User: One arginine stands out at this site on orotate phosphoribosyltransferase from Dichelobacter nodosus, set on a helix among threonines, glutamines and small nonpolar residues. How do mutations in a helical minibinder affect its fit?

The target is: MLAVYQTRFLEAALAADALKFGEFTLKSGRHSPYFFNAAAFCNGKLLSVMTEAYAAVIAELHETCAIDVLFGPAYKGIPLVAGIAQALFHRYDINLAWAFNRKETKTHGEGGNIVGASVAGKKVLLVDDVLTAGTAVRQSLALLAQEQAMPVGLVIALDRQEKVGDSNLSALKQFSVENQLQTRAIITLDDLMTFVKESGKPAVLEKMQAYRKIYGISEAD

The starting binder is: QARPLTARELYWAQGYYFYRAENEDDEEEQAAILDEFLRILVERVDSIALLERILEIAQGYAMEAEDEQYEKALKPLIEKLRAVIAERRQ

A model of the two together, with the target as the first chain:
């Protein structure tokens, strides 16, 4: 049911307090029964577990989707993308280039803000921790287009599978449709609920089921 | 008298203009960048559904903004775009 990398990722997230169960008020105003903060993956062991999970997803995606360069939006994506590239090589013998952006502090020079491997004419996979409004990722797509790159997809850590605005689409699904890109997550809400069920926490599972009934996307998506 | 933007061109344009605005320190120039984008929305986007989607994206950017100057600059754009959408629905 859950893949080994998913179980390892969730166990590490709990141990690091990156994943918590309880009552949380999100920036959207919703009262969530869980909270996820990838910034808590902030030592070598935790980063290794996280980047190995991304590498597993990306290695699978790479079987059907050619990828030349991994791209990490600043700032959080920079250490993430470097660690993922290393994990892909170490675990899968897949040697991808990587790049990231720098943030501008001036009103000109917009076209030269990509650092690392050249992206011109390259198939680029973006990585990020979560996708809400998608500020960093959407801006990265604009920079990549300016540099004549060919974005092919986005991989994130957690897809909450919640409706956005008046649509029946999650943020990740909206992003996929709008940009015509493949998208994947290490963990979906459904995966998280499977983990909670298998961990023998029926009170937490009931709260999550109630939350999904209110805010979750339709399974018929 | 330019042709309407496609949805793809629009999503690229919004990423570009919001990126420029977020990274602009000068308050007047930041507002000018956002005003230019609003003018493009008014002149080159026919679909009310697309304008509503850009409004949702901009509202999300305001919610995620870490810089108070940028958050403040986004509010007039959001208000004006909401008014444009309301006018077109009449």
């Amino acid at each position: 049911m859950l893949a080994v990398y998913q179980t390892r990722f969730l166990e590490a997230a709990l141990a690091a307090d990156a994943l918590k169960f309880g009552e949380f008020t999100l920036k959207s105003g919703r009262h969530s029964p869980y909270f996820f903060n990838a910034a808590a993956f902030c030592n070598g062991k935790l980063l290794s577990v996280m980047t190995e999970a991304y590498a597993a997803v990306i290695a699978e995606l790479h079987e059907t989707c050619a990828i030349d360069v991994l791209f990490g939006p600043a700032y959080k994506g920079i250490p993430l993308v470097a660690g993922i590239a290393q994990a892909l090589f170490h675990r899968y013998d897949i040697n991808l280039a990587w790049a990231f952006n720098r943030k501008e502090t001036k009103t000109h020079g917009e076209g030269g803000n990509i650092v690392g491997a050249s992206v011109a004419g390259k198939k680029v996979l973006l990585v990020d921790d979560v996708l809400t409004a998608g500020t960093a990722v959407r801006q990265s797509l604009a920079l990549l287009a300016q540099e004549q790159a060919m974005p092919v997809g986005l991989v994130i850590a957690l897809d909450r599978q919640e409706k956005v605005g008046d649509s029946n689409l999650s943020a990740l699904k909206q992003f996929s449709v709008e940009n015509q890109l493949q998208t994947r997550a290490i963990i979906t809400l459904d995966d998280l609920m499977t983990f909670v069920k298998e961990s023998g926490k029926p009170a937490v599972l009931e709260k999550m089921q109630a939350y999904r009934k209110i805010y979750g996307i339709s399974e018929a998506d | 008298q330019a042709r309407p933007l496609t949805a793809r061109e629009l999503y690229w344009a919004q990423g570009y203009y919001f990126y420029r605005a977020e990274n602009e320190d000068d308050e007047e120039e930041q507002a000018a960048i956002l005003d230019e984008f609003l003018r493009i929305l008014v002149e080159r986007v026919d679909s009310i559904a697309l304008l509503e989607r850009i409004l949702e994206i901009a509202q999300g950017y305001a919610m995620e903004a870490e810089d108070e100057q940028y958050e403040k600059a986004l509010k007039p754009l959001i208000e004006k775009l909401r008014a444009v959408i309301a006018e077109r629905r009449q």

Expert: All structures and outcomes here come from computation, not measurement. Each round mutates the reference, meaning the best binder so far. Initially that is the starting design, which has no reliable predicted placement on the target.

User: Is W12Y+Y19L+E68P predicted to make the binder less effective?

Expert: Yes, less effective. Two aromatic side chains on the binder's first helix shrink, and proline enters its fourth. Neither version docks convincingly, so contacts cannot explain the drop.

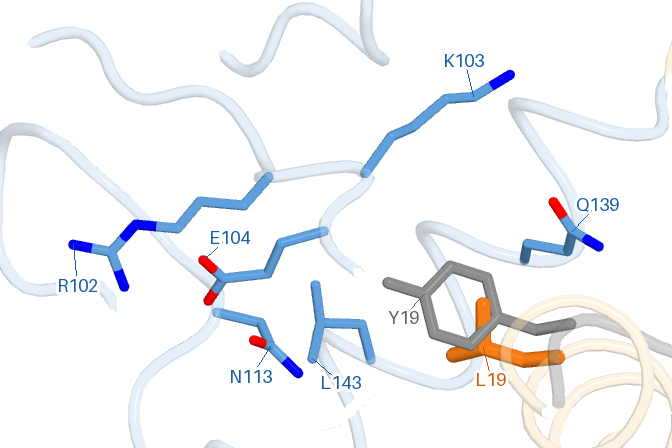
Y19L near target R102, Q139 and L143, with the old side chain gray, the new one orange and target residues blue. Dashes in these pictures mark polar contacts in a single prediction; the description keeps to bonds found in a majority of the models.

User: Is R8M+R20H+G60S predicted to be the better binder?

Expert: No, worse. The first helix gives up two arginines and the third gains a serine, but there is still no dependable interface to interpret.

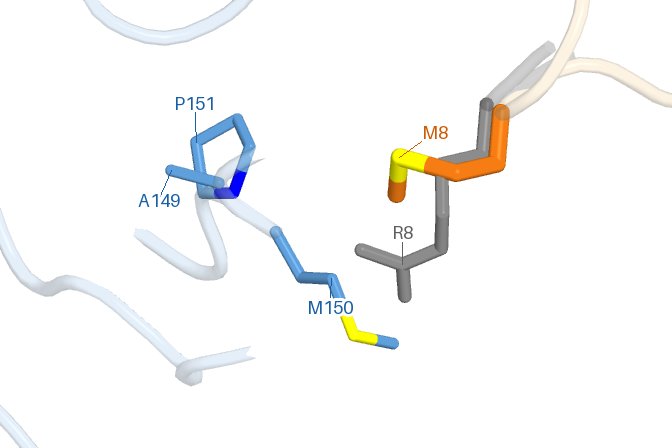
R8M near target A149, M150 and P151, with the old binder overlaid on the new pose.

User: Suppose R8A+I57L were present. Would predicted binding be poorer?

Expert: Yes, poorer. A long charged side chain becomes a methyl group, and a third-helix isoleucine becomes its isomer. The placement remains uncertain, as does the cause.

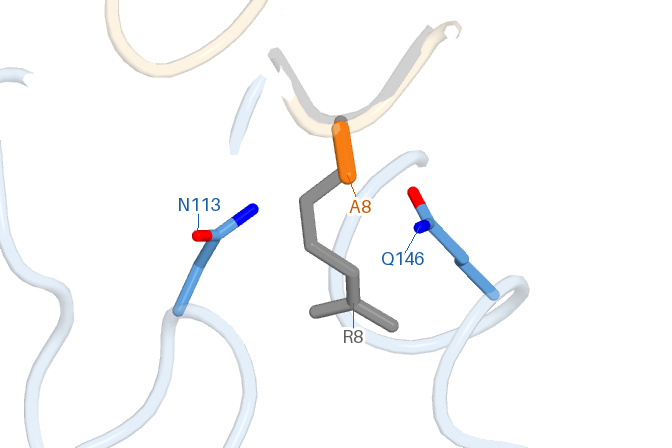
R8A in an overlay near target N113 and Q146.

User: Where does Y19F+I57E stand relative to the reference?

Expert: Behind it in the predictions. Binder position 19 loses a hydroxyl and 57 turns acidic, with no trustworthy contacts before or after.

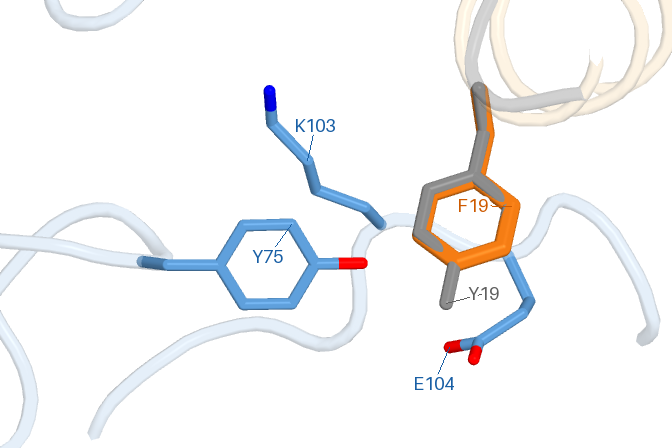
Y19F in an overlay near target Y75, K103 and E104.

User: In the model, does G15M+Y19G+E22M tighten or loosen the complex?

Expert: It loosens it. The mutations redistribute bulk along the first helix without establishing a clear pose, so the starting design remains the reference.

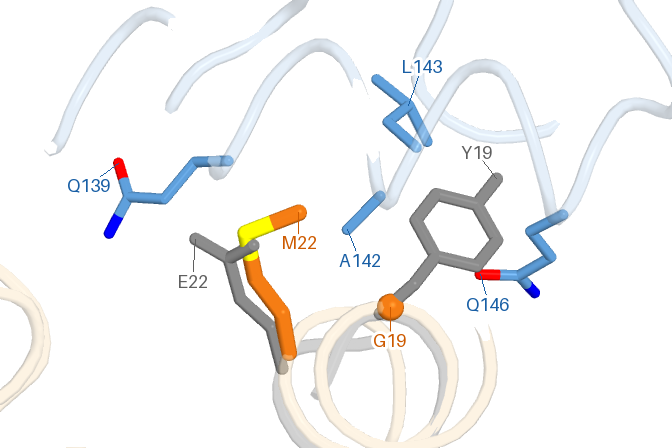
Y19G+E22M in an overlay near target Q139, A142, L143 and Q146.

User: Does W12R+Y61F weaken predicted binding?

Expert: No, it strengthens it greatly, and this becomes the reference. A credible interface now appears. Binder R12 lies against target L141 and A145 and hydrogen-bonds to N179. On the third helix, binder F61 rests against target T135, Q139 and the site's arginine, R138.

Arginine offers a greasy stem with a polar tip, while phenylalanine can cover the carbon portions of polar residues without burying a hydroxyl. Both plausibly help, but their contributions cannot be separated.

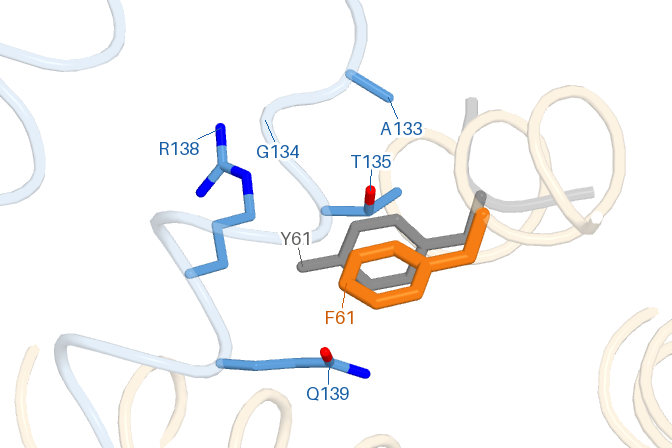
Y61F beside target T135, R138 and Q139.

User: Is F18M+Y19L expected to bind better?

Expert: No, far worse, and the pose becomes unreliable. Binder F18 only grazes target Q139, but Y19 hydrogen-bonds to the backbone of target R102 and contacts N113, Q139 and L143. Leucine cannot form that bond, which may matter in this background.

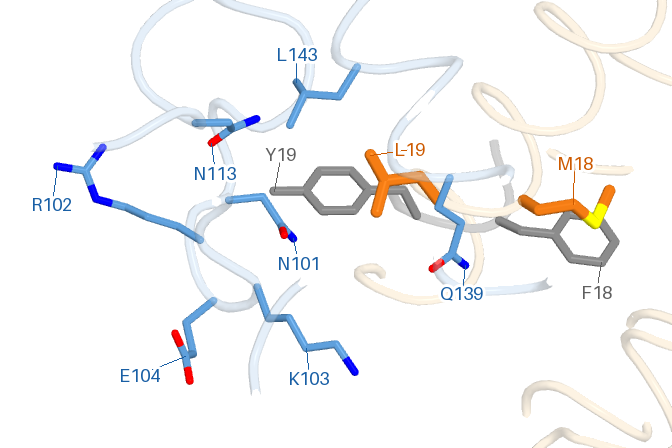
F18M+Y19L near target R102, N113, Q139 and L143.

User: With R12N+F61L, would the modelled binder be poorer?

Expert: Yes, much poorer, with no settled placement. Asparagine probably cannot span target L141, A145 and N179 as arginine does, and leucine offers less flat surface to target T135, R138 and Q139. Either could be responsible.

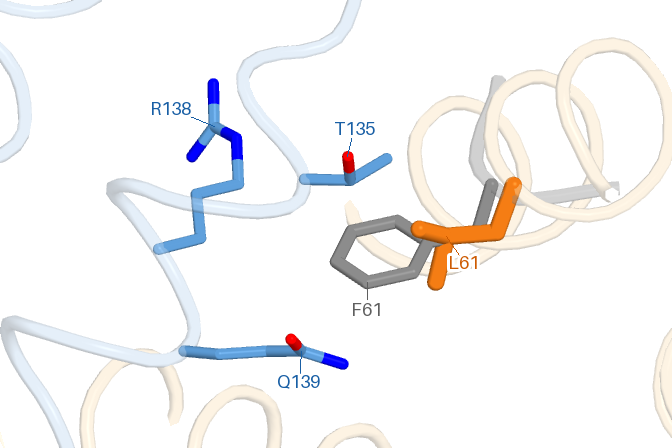
F61L laid onto the earlier pose beside target T135, R138 and Q139.

User: How does R8I+R20L compare with the reference?

Expert: It is predicted to be ahead, and takes over as reference. Binder position 8 trades a hydrogen bond to target Q180 for packing against N179 and Q180. Position 20 goes from no lasting contact to brushing target T105. A compact nonpolar side chain may suit the surface at 8, though neither mutation is tested alone.

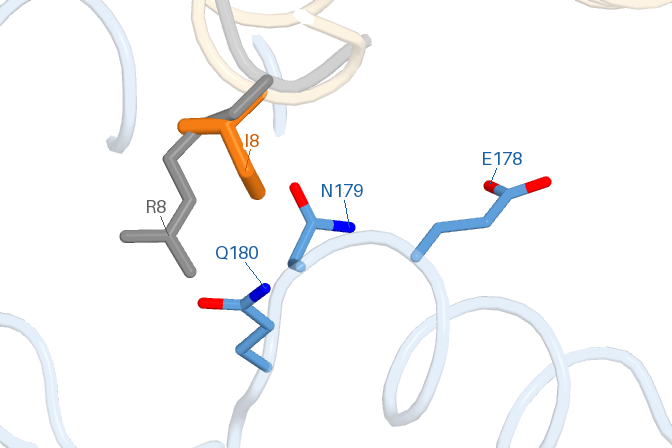
R8I beside target E178, N179 and Q180.

User: On this reference, does F18M+Y19L tighten or loosen the modelled complex?

Expert: It loosens it sharply, leaving the pose uncertain. Here binder Y19 hydrogen-bonds to the backbone of both target R102 and E104, besides touching N113, Q139 and L143, while F18 remains marginal. Losing those bonds may again contribute.

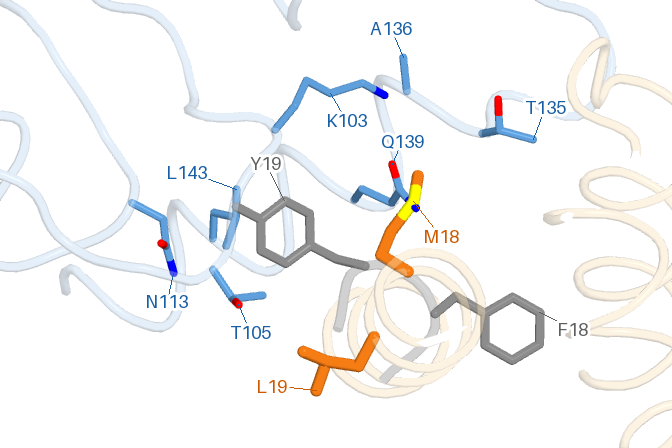
F18M+Y19L laid onto the earlier pose near target K103, N113, Q139 and L143.

User: Is the binder predicted to be less effective with E22Y+F61L?

Expert: Yes, far less, and it no longer docks convincingly. Binder E22 forms a salt bridge with target K103 and a hydrogen bond with Q139, and tyrosine lacks the charge for that bridge. The F61 ring also leaves target T135, R138 and Q139. Both variants containing F61L fare badly, though each carries another mutation.

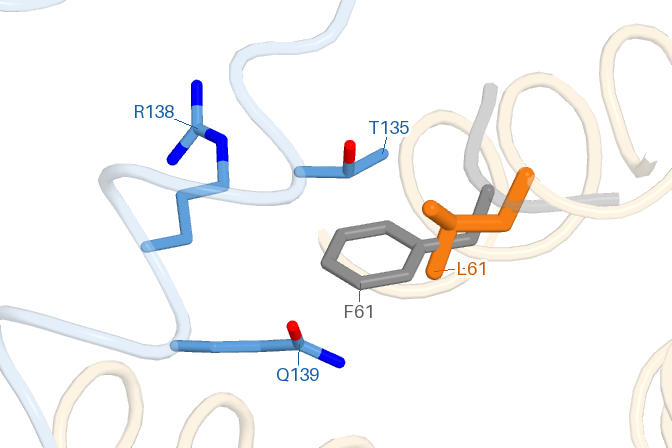
F61L laid onto the earlier pose, facing target T135, R138 and Q139.

User: Does G15A+L77F come out as the better binder in the model?

Expert: No, far worse, without a dependable pose. Binder G15 lightly touches target R138, Q139 and A142, so even a methyl group might crowd the approach. Binder L77, on the fourth helix, has no regular target contact, but a larger ring there could disturb the binder's own packing.

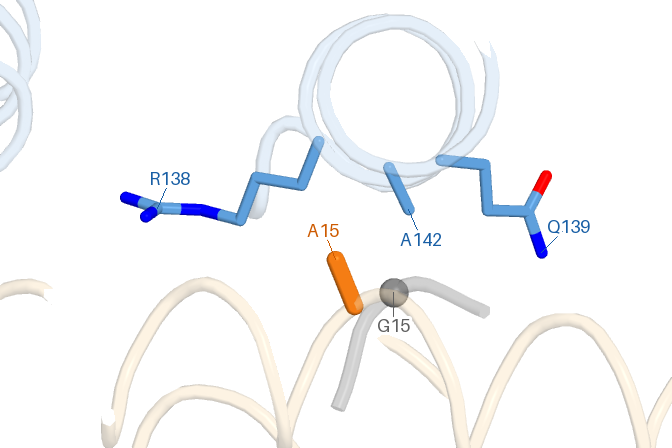
G15A facing target R138, Q139 and A142.

User: Suppose the binder carried F18W+E64Q. Would predicted binding suffer?

Expert: Yes, severely, and the placement becomes doubtful. Binder E64, on the third helix, hydrogen-bonds to target T132, T135 and the backbone of A133, and nestles against the last two. Glutamine replaces one accepting oxygen with a donor and removes the charge, which could spoil that network. Tryptophan also adds bulk where binder F18 skims target Q139.

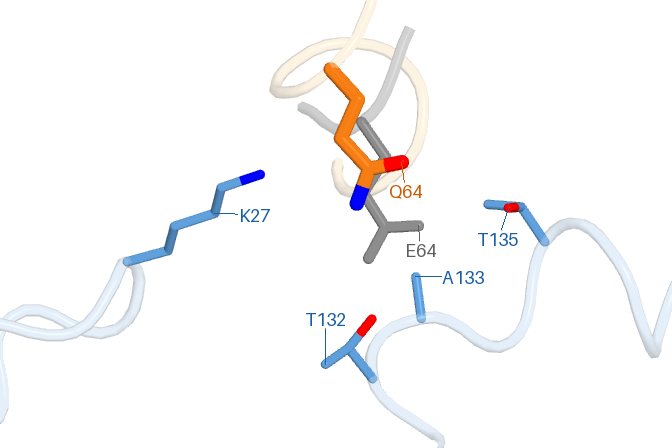
E64Q laid onto the earlier pose near target T132, A133 and T135.

User: Where does R12Q+L20M rank?

Expert: Far behind the reference in the predictions, with no firm pose. Binder L20 has only a faint contact with target T105 to lose, whereas R12 reaches L141, A145 and N179. Glutamine, like asparagine, is shorter and neutral, suggesting that arginine's reach or charge matters.

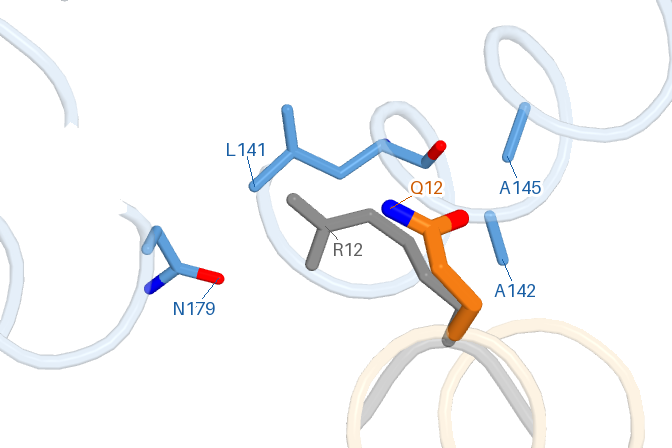
R12Q laid onto the earlier pose near target L141, A145 and N179.

User: Does F18M+Y19L+E27P make the modelled complex tighter or looser?

Expert: Tighter, and it becomes the reference. Binder M18 still only grazes target Q139. Binder L19 keeps the packing against target Q139 and L143 but gives up the N113 contact and both backbone hydrogen bonds. Binder Y16 also loses touch with target L143, and binder E22 loses its salt bridge to target K103.

The contacts do not explain the gain. F18M+Y19L alone does very badly on the same reference, so E27P makes the difference, yet neither residue at binder position 27 steadily touches the target. Proline might stiffen the start of the second helix. The tyrosine's hydrogen bonds are evidently dispensable in this context.

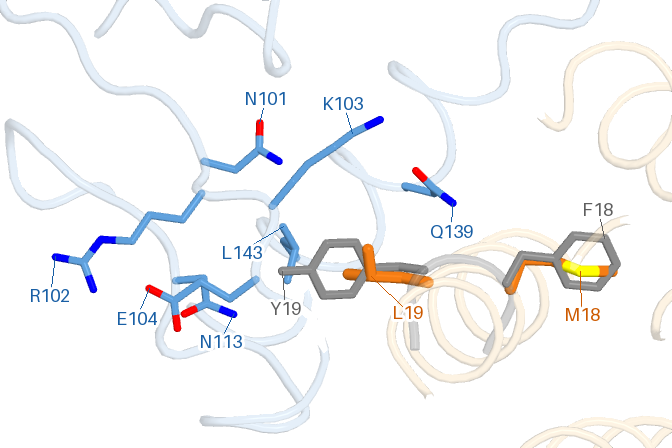
F18M+Y19L near target R102, E104, Q139 and L143.

User: Does L19I+E64I reduce predicted binding?

Expert: Yes, greatly, and the pose is no longer secure. Isoleucine at binder position 64 cannot make the side-chain hydrogen bonds to target T132, A133 and T135. At 19, branching nearer the backbone may alter the fit against target Q139 and L143.

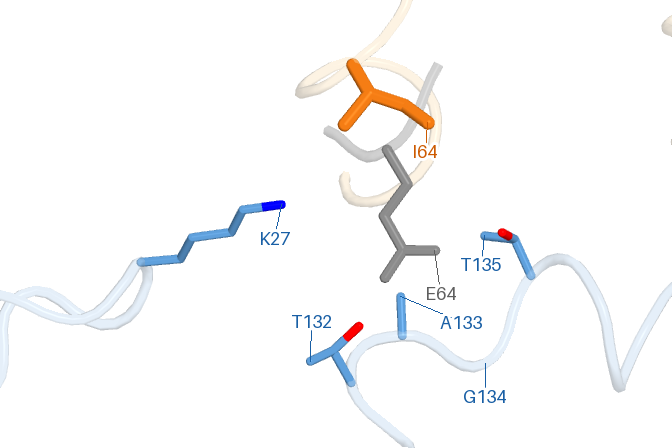
E64I laid onto the earlier pose beside target T132, A133 and T135.

User: Is I8V+L19M+E64D predicted to be an improvement?

Expert: No, it is far worse, with no reliable placement. Aspartate keeps the charge at binder position 64 but may fall short of target T132, A133 and T135. Valine offers less surface to target N179 and Q180, and methionine reshapes the contact with Q139 and L143. No single cause is isolated.

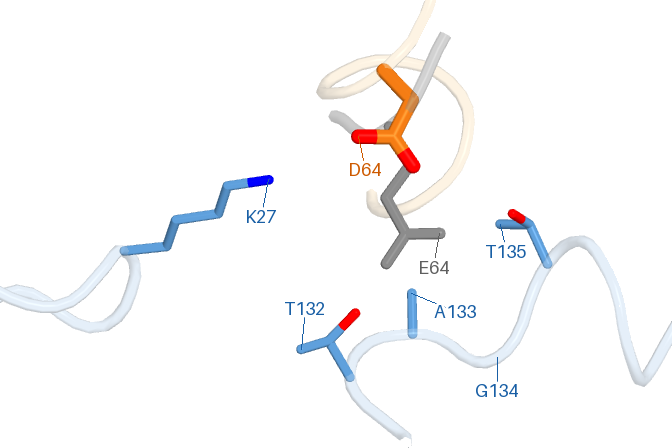
E64D laid onto the earlier pose beside target T132, A133 and T135.

User: Which design is best overall?

Expert: The one carrying R8I+W12R+F18M+Y19L+R20L+E27P+Y61F. It is predicted to bind far better than the start, with a well-defined interface.

Its sequence is: QARPLTAIELYRAQGYYMLLAENEDDPEEQAAILDEFLRILVERVDSIALLERILEIAQGFAMEAEDEQYEKALKPLIEKLRAVIAERRQ

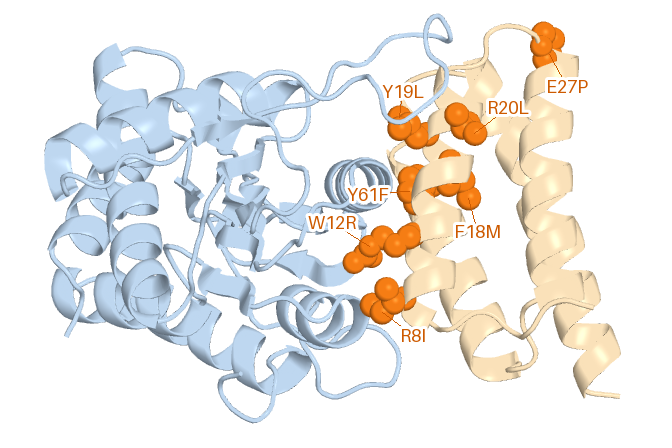
The whole final complex, with the target pale blue, the binder pale orange and side chains that differ from the start as orange spheres.

User: What does this target want from a binder?

Expert: The predictions favor two binder helices pairing nonpolar packing with well-placed polar tips. On the first, they favor a branched hydrophobe at 8 against target N179 and Q180, arginine at 12 spanning L141, A145 and N179, and leucine at 19 against Q139 and L143, provided proline occupies binder position 27. Binder Y11, Y16, E22 and N23 add contacts with target E178, Q146, Q139 and E104, respectively.

On the third helix, they favor phenylalanine at 61 over target T135, R138 and Q139, and glutamate at 64 bonding to T132, A133 and T135. Binder I57 leans on target R138. Binder R53 pairs with target E178 and hydrogen-bonds to Q174, despite lying near the like charge of R138.

The predictions argue against shorter neutral residues at binder position 12, leucine at 61, replacing glutamate at 64, and added bulk at 15. Each of those warnings rests on combined mutations, so it is a lead rather than an isolated effect.